Reading the interface between a minibinder and a phage protein

The target is a phage protein from Lacrimispora, or possibly one domain of it: MINDVYKGISVECKIVNPAAKIYRDNIPQNFKTPAFFAELIEFSPMRSVNGKQRISSQFDLQYFPDGNPTEYKTKCIQMQEELSRHFQVLEGSFYVKDRSFKLTDDVLHFQFTVDYTEAFIADETPMQELDTNTNMKED

The starting design is a minibinder of 76 residues: SSFERNARVLADRFKDPASRERVERLIAELAERSGRPSAEEQKRLLRAIRDIARRSGEDTESIDNLVDFFIDLADN

This is the structural model for those sequences.
Amino acid sequence: MINDVYKGISVECKIVNPAAKIYRDNIPQNFKTPAFFAELIEFSPMRSVNGKQRISSQFDLQYFPDGNPTEYKTKCIQMQEELSRHFQVLEGSFYVKDRSFKLTDDVLHFQFTVDYTEAFIADETPMQELDTNTNMKED
Amino acid sequence: SSFERNARVLADRFKDPASRERVERLIAELAERSGRPSAEEQKRLLRAIRDIARRSGEDTESIDNLVDFFIDLADN
């Protein structure tokens, strides 16, 4: 599940820098540094087997340093070294692959991919615990 | 397990070797007793680690931050 992957990312970020704020999806107006910002940038469902679907998810994890702007590049290089020693297996047993770093405009970008298997959920048979079931639908 | 790894992250933040060793023993004892500790068992260990850090004079800001985070994680 994608939310469980986001949770694993936040655990890893907290371990790497406990002082940093952790944001996802949208940058709020009260954004505070130092910060990690995580965003899903590609979601690729793959073939289904035995009622299960393989999913490949690519993330961009951005680090925004704090303090004097003249130190931002140095702080990003240091953070790159710390992140490279982490993000191998995330909380929830999510294996990380295809890891790459890019420093752009004093923001560190760390891209990586997490593949996982999710049980197939078909709209044609919602729930019905029902009794039956009128609750809905379709999810 | 993920809990064991997270708890060892806390142990590694201790500078005093005697306190770190005590924390590592507590982690090992819980892991031996329970392969998948309950949320309450995890929180009890995390609180004990925090107490050890406070009594040993560690720089507790990052340890407290991680403990609070891992306690919330155990509930969710």
């Amino acid at each position: 599940m994608i939310n469980d992957v986001y949770k694993g990312i936040s655990v890893e970020c907290k371990i790497v820098n406990p002082a940093a704020k952790i944001y996802r999806d949208n940058i709020p107006q009260n954004f505070k540094t130092p910060a990690f910002f995580a965003e899903l940038i590609e979601f690729s469902p793959m073939r289904s087997v035995n009622g299960k679907q393989r999913i490949s998810s690519q993330f961009d994890l951005q680090y925004f340093p704090d303090g004097n702007p003249t130190e931002y590049k140095t702080k990003c290089i240091q953070m790159q070294e710390e992140l490279s020693r982490h993000f191998q297996v995330l909380e929830g047993s999510f294996y990380v692959k295809d890891r790459s770093f890019k420093l752009t405009d004093d923001v560190l970008h760390f891209q990586f991919t997490v593949d996982y298997t999710e049980a197939f959920i078909a709209d044609e048979t919602p729930m019905q615990e029902l009794d039956t079931n009128t609750n809905m639908k379709e999810d | 397990s993920s809990f064991e790894r997270n708890a060892r992250v806390l142990a590694d933040r201790f500078k005093d070797p005697a306190s770190r060793e005590r924390v590592e023993r507590l982690i090992a004892e819980l892991a031996e007793r329970s392969g998948r500790p309950s949320a309450e068992e995890q929180k009890r260990l995390l609180r004990a680690i925090r107490d050890i850090a406070r009594r040993s004079g560690e720089d507790t800001e990052s340890i407290d931050n991680l403990v609070d985070f891992f306690i919330d994680l155990a509930d969710n």

The site centres on a helical stretch of the target bearing Lys7, Ser10, Val11, Glu12, Lys14 and Ile15. Around it lie Pro18, Ala19, His86 and Glu91 in loops, and Ile22 in a strand. Every structure and every effect on binding described here is a computational prediction, not a measurement.

The binder meets this site with two helices. On helix 1, Arg5 forms a salt bridge with the target's Glu12, Val9 rests on Ile15, and Arg13 hydrogen bonds to the Ile15 backbone while lying against Pro18. On helix 4, Asn65 hydrogen bonds to the target's Lys14, and Leu66, Phe69, Phe70 and Leu73 cover Lys7, Val11, Lys14, Ile15 and Pro18 between them. Binder Asn76 adds a backbone hydrogen bond to Lys7.

All replacements are in the binder. Each mutant is built on and compared with the parent sequence, meaning the best design up to that point.

Q: How does predicted binding shift, if at all, with Arg5Glu, Ser62Val and Phe70Leu?

A: It shifts downward. In the parent, Arg5 pairs with the target's Glu12, Ser62 grazes Pro18, and Phe70 lies on Ile15. The mutant has no reliable bound structure, so its contacts are unknown. Glutamate at position 5 would turn an attraction into a repulsion, and leucine offers Ile15 less surface than phenylalanine. Either could contribute, as could the valine.

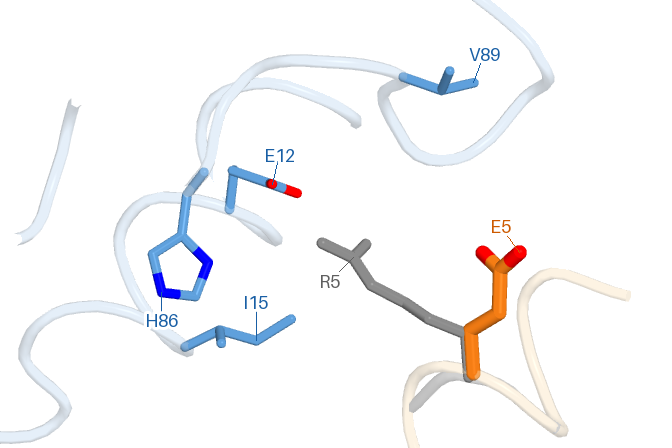
Arg5Glu overlaid on the parent's pose near target Glu12, Ile15 and His86, with the old side chain gray, the new one orange and the target's residues blue. These views use one predicted model apiece and draw its polar contacts as dashes; the text follows the consensus of the predictions, so the two can differ.

Q: Is predicted binding lower or higher after Leu66Glu and Phe69Leu?

A: Lower. Leu66 sits against the target's Lys14 and Pro18, and Phe69 against Val11 and Lys14. With both replaced, the binder cannot be placed with confidence. A glutamate might seem a good neighbor for Lys14, but much of a lysine side chain is hydrocarbon, and that may be what these helix 4 residues use. Their separate effects are unresolved.

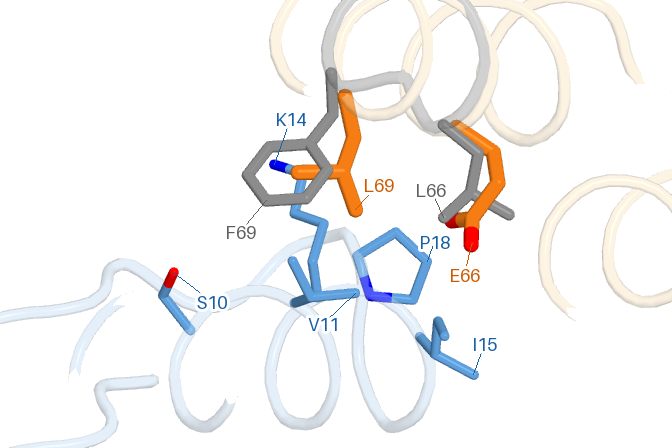
Leu66Glu and Phe69Leu overlaid on the parent's pose, with target Val11, Lys14 and Pro18.

Q: Is Asn6Arg positive, negative or null for predicted affinity?

A: Positive, most likely, and by a large margin. Asn6, on helix 1, only brushes the target's Val11, Ile15 and Glu91. The longer, positively charged arginine forms a salt bridge with Glu91, which probably outweighs its closeness to the like charge of Lys7. Elsewhere, binder Ser2 gains contact with Glu91 and Phe69 with Ser10, while Leu73 loses Val11. This mutant becomes the parent sequence.

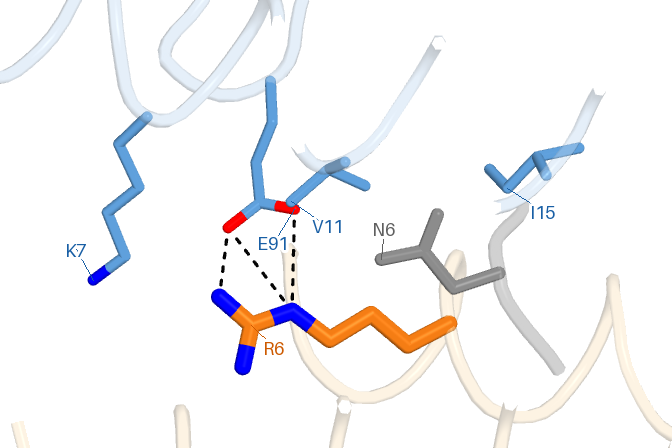
Asn6Arg with target Lys7, Val11, Ile15 and Glu91.

Q: Which way, if any, does modelled binding move with Arg5Leu, Arg13Ala and Phe69Ala?

A: It moves sharply downward. The parent's Arg5 bridges to Glu12, Arg13 holds the Ile15 backbone, and Phe69 now spans the target's Ser10, Val11, Lys14 and Ile22. Leucine cannot form the salt bridge, and alanine can supply neither the side-chain hydrogen bond nor the broad ring. No dependable complex emerges, and the loss cannot be pinned on one replacement.

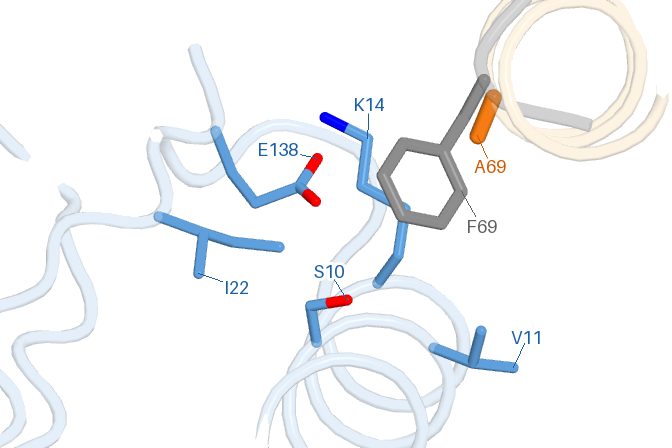
Phe69Ala overlaid on the parent's pose, with target Ser10, Val11, Lys14 and Ile22.

Q: Is computed binding lower or higher after Arg6Gln?

A: Much lower. Where Arg6 forms a salt bridge with the target's Glu91, glutamine makes only glancing contact. The like-charge clash with Lys7 is gone and binder Leu73 regains Val11, but these do not compensate. The inference is that a long polar side chain is not enough here, and the positive charge matters.

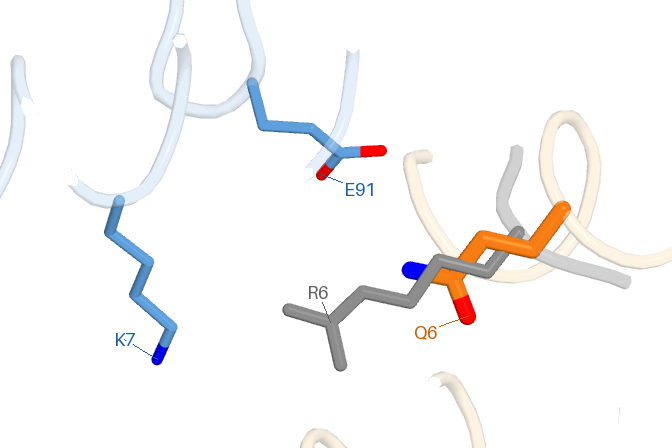
Arg6Gln with target Lys7 and Glu91.

Q: How does Arg6Glu rate for expected affinity: positive, negative or null?

A: Strongly negative, most likely. Glutamate could in principle pair with the target's Lys7, but it gives up the salt bridge to Glu91 and brings a like charge toward that residue. The binder's position becomes uncertain. Of the two nearby target charges, Glu91 appears to be the one that position 6 should complement.

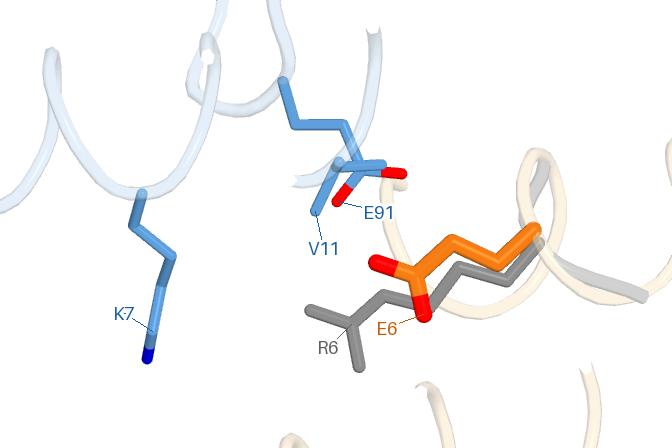
Arg6Glu with target Lys7, Val11 and Glu91.

Q: How does predicted binding shift, if at all, with Leu66Gln and Asn76Glu?

A: It shifts far downward. Gln66 keeps leucine's contacts with the target's Lys14 and Pro18 and adds a hydrogen bond to the Lys14 backbone. At the binder's tail, Glu76 turns a faint contact with Lys7 into a salt bridge. These added interactions do not explain the result. One possibility is that a polar amide is costly in a spot suited to leucine, though this mutant alone cannot show that.

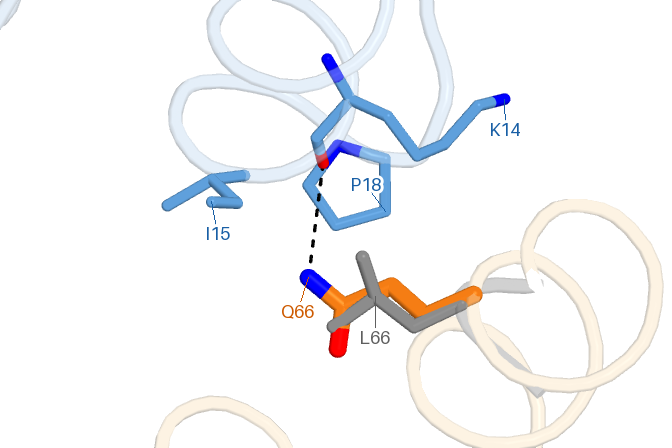
Leu66Gln with target Lys14, Ile15 and Pro18.

Q: Is modelled binding lower or higher after Ser62Gln, Leu66Tyr and Phe69Ser?

A: Far lower. In the parent, Ser62 and Leu66 both lean on the target's Pro18, and Phe69 covers the patch from Ser10 to Ile22. The mutant enlarges the first two and shrinks the third to a small polar group, and it has no trustworthy bound arrangement. Crowding at Pro18 and a gap over Val11 are both plausible causes.

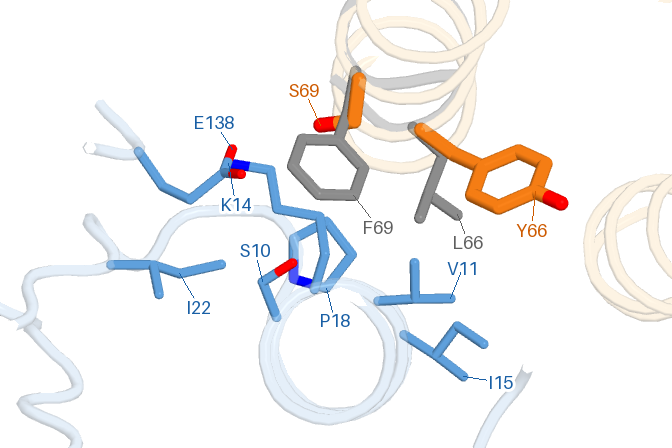
Leu66Tyr and Phe69Ser overlaid on the parent's pose, with target Val11, Lys14, Pro18 and Ile22.

Q: Are Arg6Tyr and Arg13Met together positive, negative or null for predicted affinity?

A: Very negative, most likely. Tyrosine lacks the charge that Arg6 offers the target's Glu91, and methionine cannot donate Arg13's hydrogen bond to the Ile15 backbone. No convincing complex is found. The result agrees with the other losses of Arg6, although position 13 may contribute too.

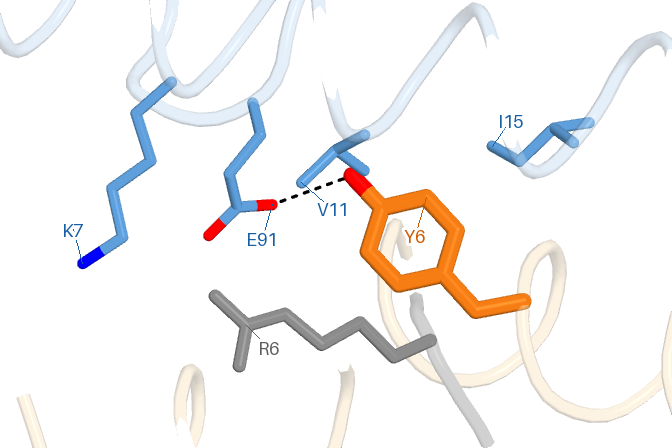
Arg6Tyr with target Lys7, Val11, Ile15 and Glu91.

Q: Which way, if any, does computed binding move with Leu66Tyr and Phe69Glu?

A: Steeply downward. A bulky ring replaces the leucine on the target's Lys14 and Pro18, while a carboxylate replaces the ring on Val11 and Ile22. The mutant's placement is too uncertain to read contacts from. Putting a charge against those nonpolar residues is probably costly, but the tyrosine's share is unknown.

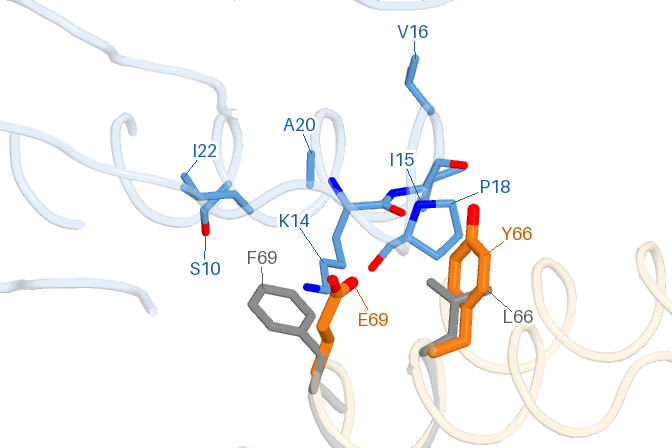
Leu66Tyr and Phe69Glu overlaid on the parent's pose, with target Ser10, Lys14, Pro18 and Ile22.

Q: Is predicted binding lower or higher after Arg36Glu and Ser62Ala?

A: Higher. Ala62 rests on the target's Pro18 just as serine does, and position 36, in a binder loop, has no lasting target contact in either form. Binder Arg13 even loses its hydrogen bond to Ile15. The contacts therefore offer no clear explanation. Alanine favors helices and suits a nonpolar proline ring, but the charge reversal could also matter. Both replacements enter the parent sequence.

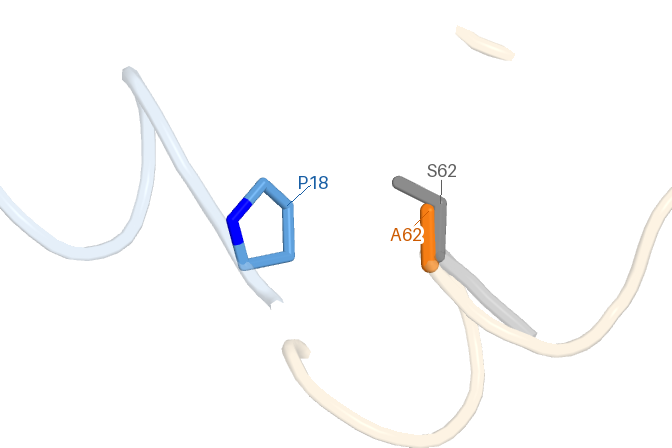
Ser62Ala with target Pro18.

Q: How do Ser2Lys and Phe69Glu rate for expected affinity: positive, negative or null?

A: Heavily negative, most likely. The parent's Ser2 touches and hydrogen bonds to the target's Glu91. Lysine might pair with that acid, but with no reliable complex there is no evidence that it does. Phe69Glu again puts a charge where the ring meets Val11 and Ile22, making it a reasonable suspect without clearing Ser2Lys.

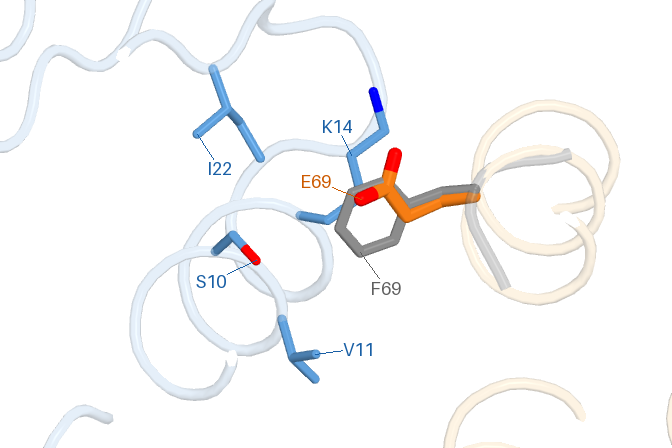
Phe69Glu overlaid on the parent's pose, with target Ser10, Val11, Lys14 and Ile22.

Q: How does predicted binding shift, if at all, with Asn76Glu alone?

A: It doesn't shift appreciably, and the parent is kept. Glutamate again converts a faint contact with the target's Lys7 into a salt bridge. Such a pair may be worth little at a chain end, where side chains tend to be mobile and hydrated. This also points to Leu66Gln as the likelier cause of the earlier paired loss, although the parent has changed since.

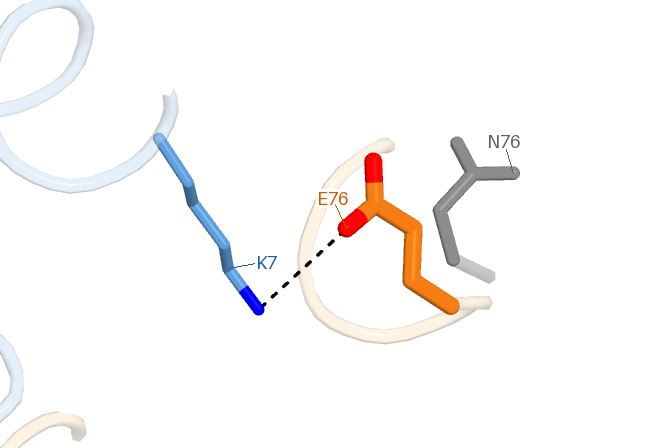
Asn76Glu with target Lys7.

Q: Is modelled binding lower or higher after Asn65Phe?

A: Much lower. In this parent, Asn65 lies against the target's Pro18 and hydrogen bonds to its backbone. Phenylalanine contacts Pro18 and Ala19 but cannot make that bond, and binder Phe69 loses touch with Ile22. Extra nonpolar surface seems a poor trade for a well-placed polar group, especially if it disturbs a neighbor.

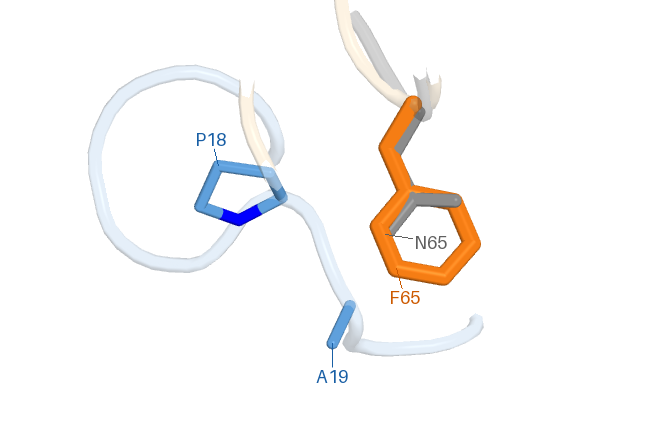
Asn65Phe with target Pro18 and Ala19.

Q: Is Phe69Lys positive, negative or null for computed affinity?

A: Strongly negative, most likely. The ring that covers the target's Ser10, Val11, Lys14 and Ile22 gives way to a flexible, charged chain, and the binder no longer settles into a credible position. Here the effect of position 69 is isolated. Repulsion from Lys14 may contribute, but mutants carrying leucine, alanine, serine or glutamate also lose, albeit with other replacements. Loss of aromatic packing is the reading that fits them all.

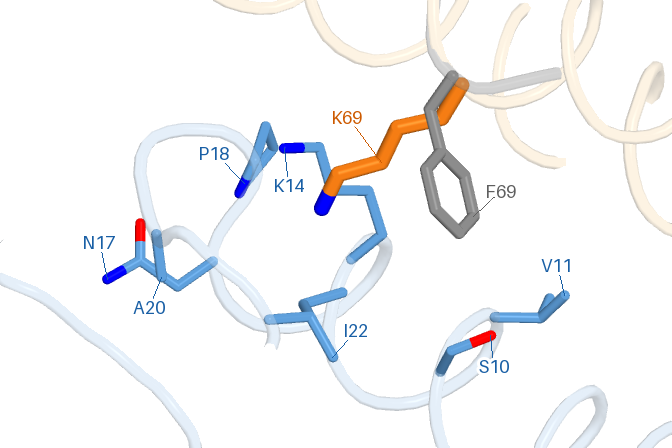
Phe69Lys overlaid on the parent's pose, with target Ser10, Val11, Lys14 and Ile22.

Q: Which way, if any, does predicted binding move with Arg13Tyr and Arg44Glu?

A: It hardly moves, so the parent stays. Arg13 by now only skims the target's Ile15 and Pro18, and tyrosine does the same. Position 44, on helix 3, makes no sustained target contact with either charge. Neither position appears to carry much of the interface.

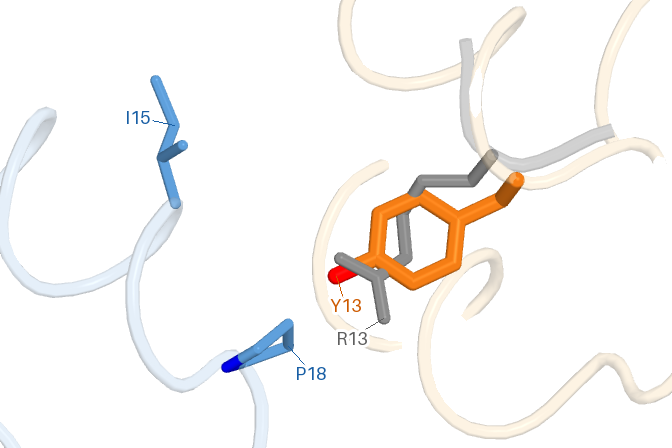
Arg13Tyr with target Ile15 and Pro18.

Q: Is expected binding lower or higher after Arg13Tyr and Leu26Arg?

A: Neither; it is essentially the same, and the parent is retained. Tyr13 again sits lightly beside the target's Ile15 and Pro18, and position 26, on helix 2, has no stable contact before or after. A similar result with a different companion suggests that Arg13Tyr is itself close to neutral.

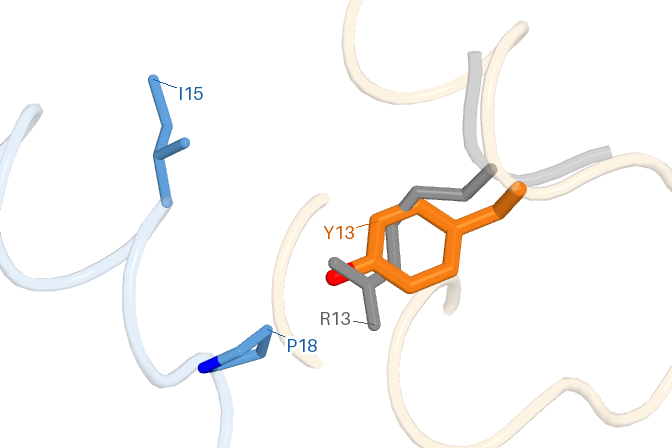
Arg13Tyr beside target Ile15 and Pro18.

Q: Are Leu10Ile, Arg13Tyr and Gly35Ala together positive, negative or null for predicted affinity?

A: Positive, most likely. Tyr13 keeps the same marginal contact with the target's Ile15 and Pro18, and neither position 10 on helix 1 nor position 35 in a loop engages the target steadily. The contacts do not account for the gain. Since Arg13Tyr looks neutral in other company, the other replacements may help by adjusting the binder's own packing or stiffening its loop, but neither is tested alone. All three are carried forward.

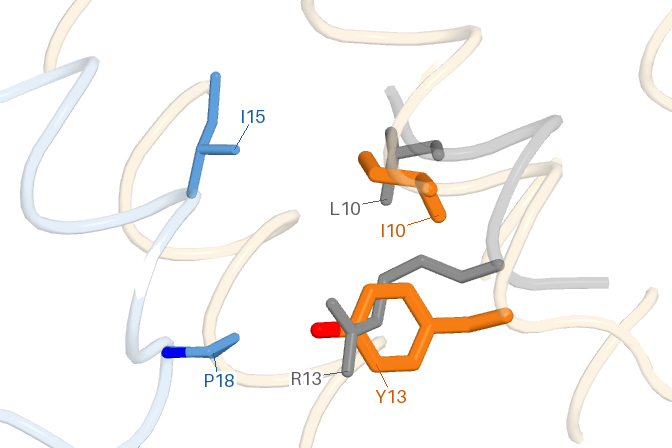
Leu10Ile and Arg13Tyr with target Ile15 and Pro18.

That mutant is the best design overall, with a confidently modelled interface and predicted binding far better than the start. It carries Asn6Arg, Leu10Ile, Arg13Tyr, Gly35Ala, Arg36Glu and Ser62Ala.

Its sequence is: SSFERRARVIADYFKDPASRERVERLIAELAERSAEPSAEEQKRLLRAIRDIARRSGEDTEAIDNLVDFFIDLADN

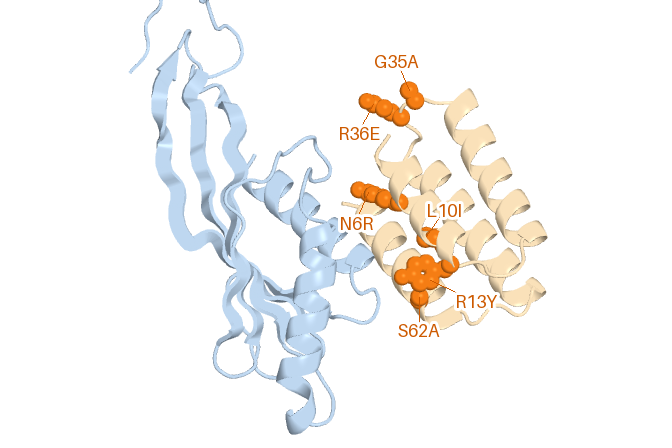
The whole final complex, with the target pale blue, the binder pale orange and the side chains that differ from the start as orange spheres.

On helix 1, the predictions favor arginine at position 6, reaching the target's Glu91, with Ser2 alongside. They also support keeping Arg5 opposite Glu12, although it is never replaced alone. Val9 covers Ile15 but is untested, and position 13 accepts arginine or tyrosine.

On helix 4, they favor phenylalanine at position 69, spread across the target's Ser10, Val11, Lys14 and Ile22, and asparagine at 65, bonded to the Pro18 backbone. Less directly, they support leucine at 66 against Lys14 and Pro18, and a small residue such as alanine at 62. Phe70 on Val11 and Leu73 on Lys7 complete this mostly nonpolar face.

The predictions argue against removing or reversing the charge at position 6, putting charged or polar side chains at 66 or 69, and placing a bulky ring at 65. A salt bridge from the binder's tail to Lys7 brings no evident benefit. What they favor is positive charge facing the target's glutamates, beside close nonpolar packing along its helix and Pro18.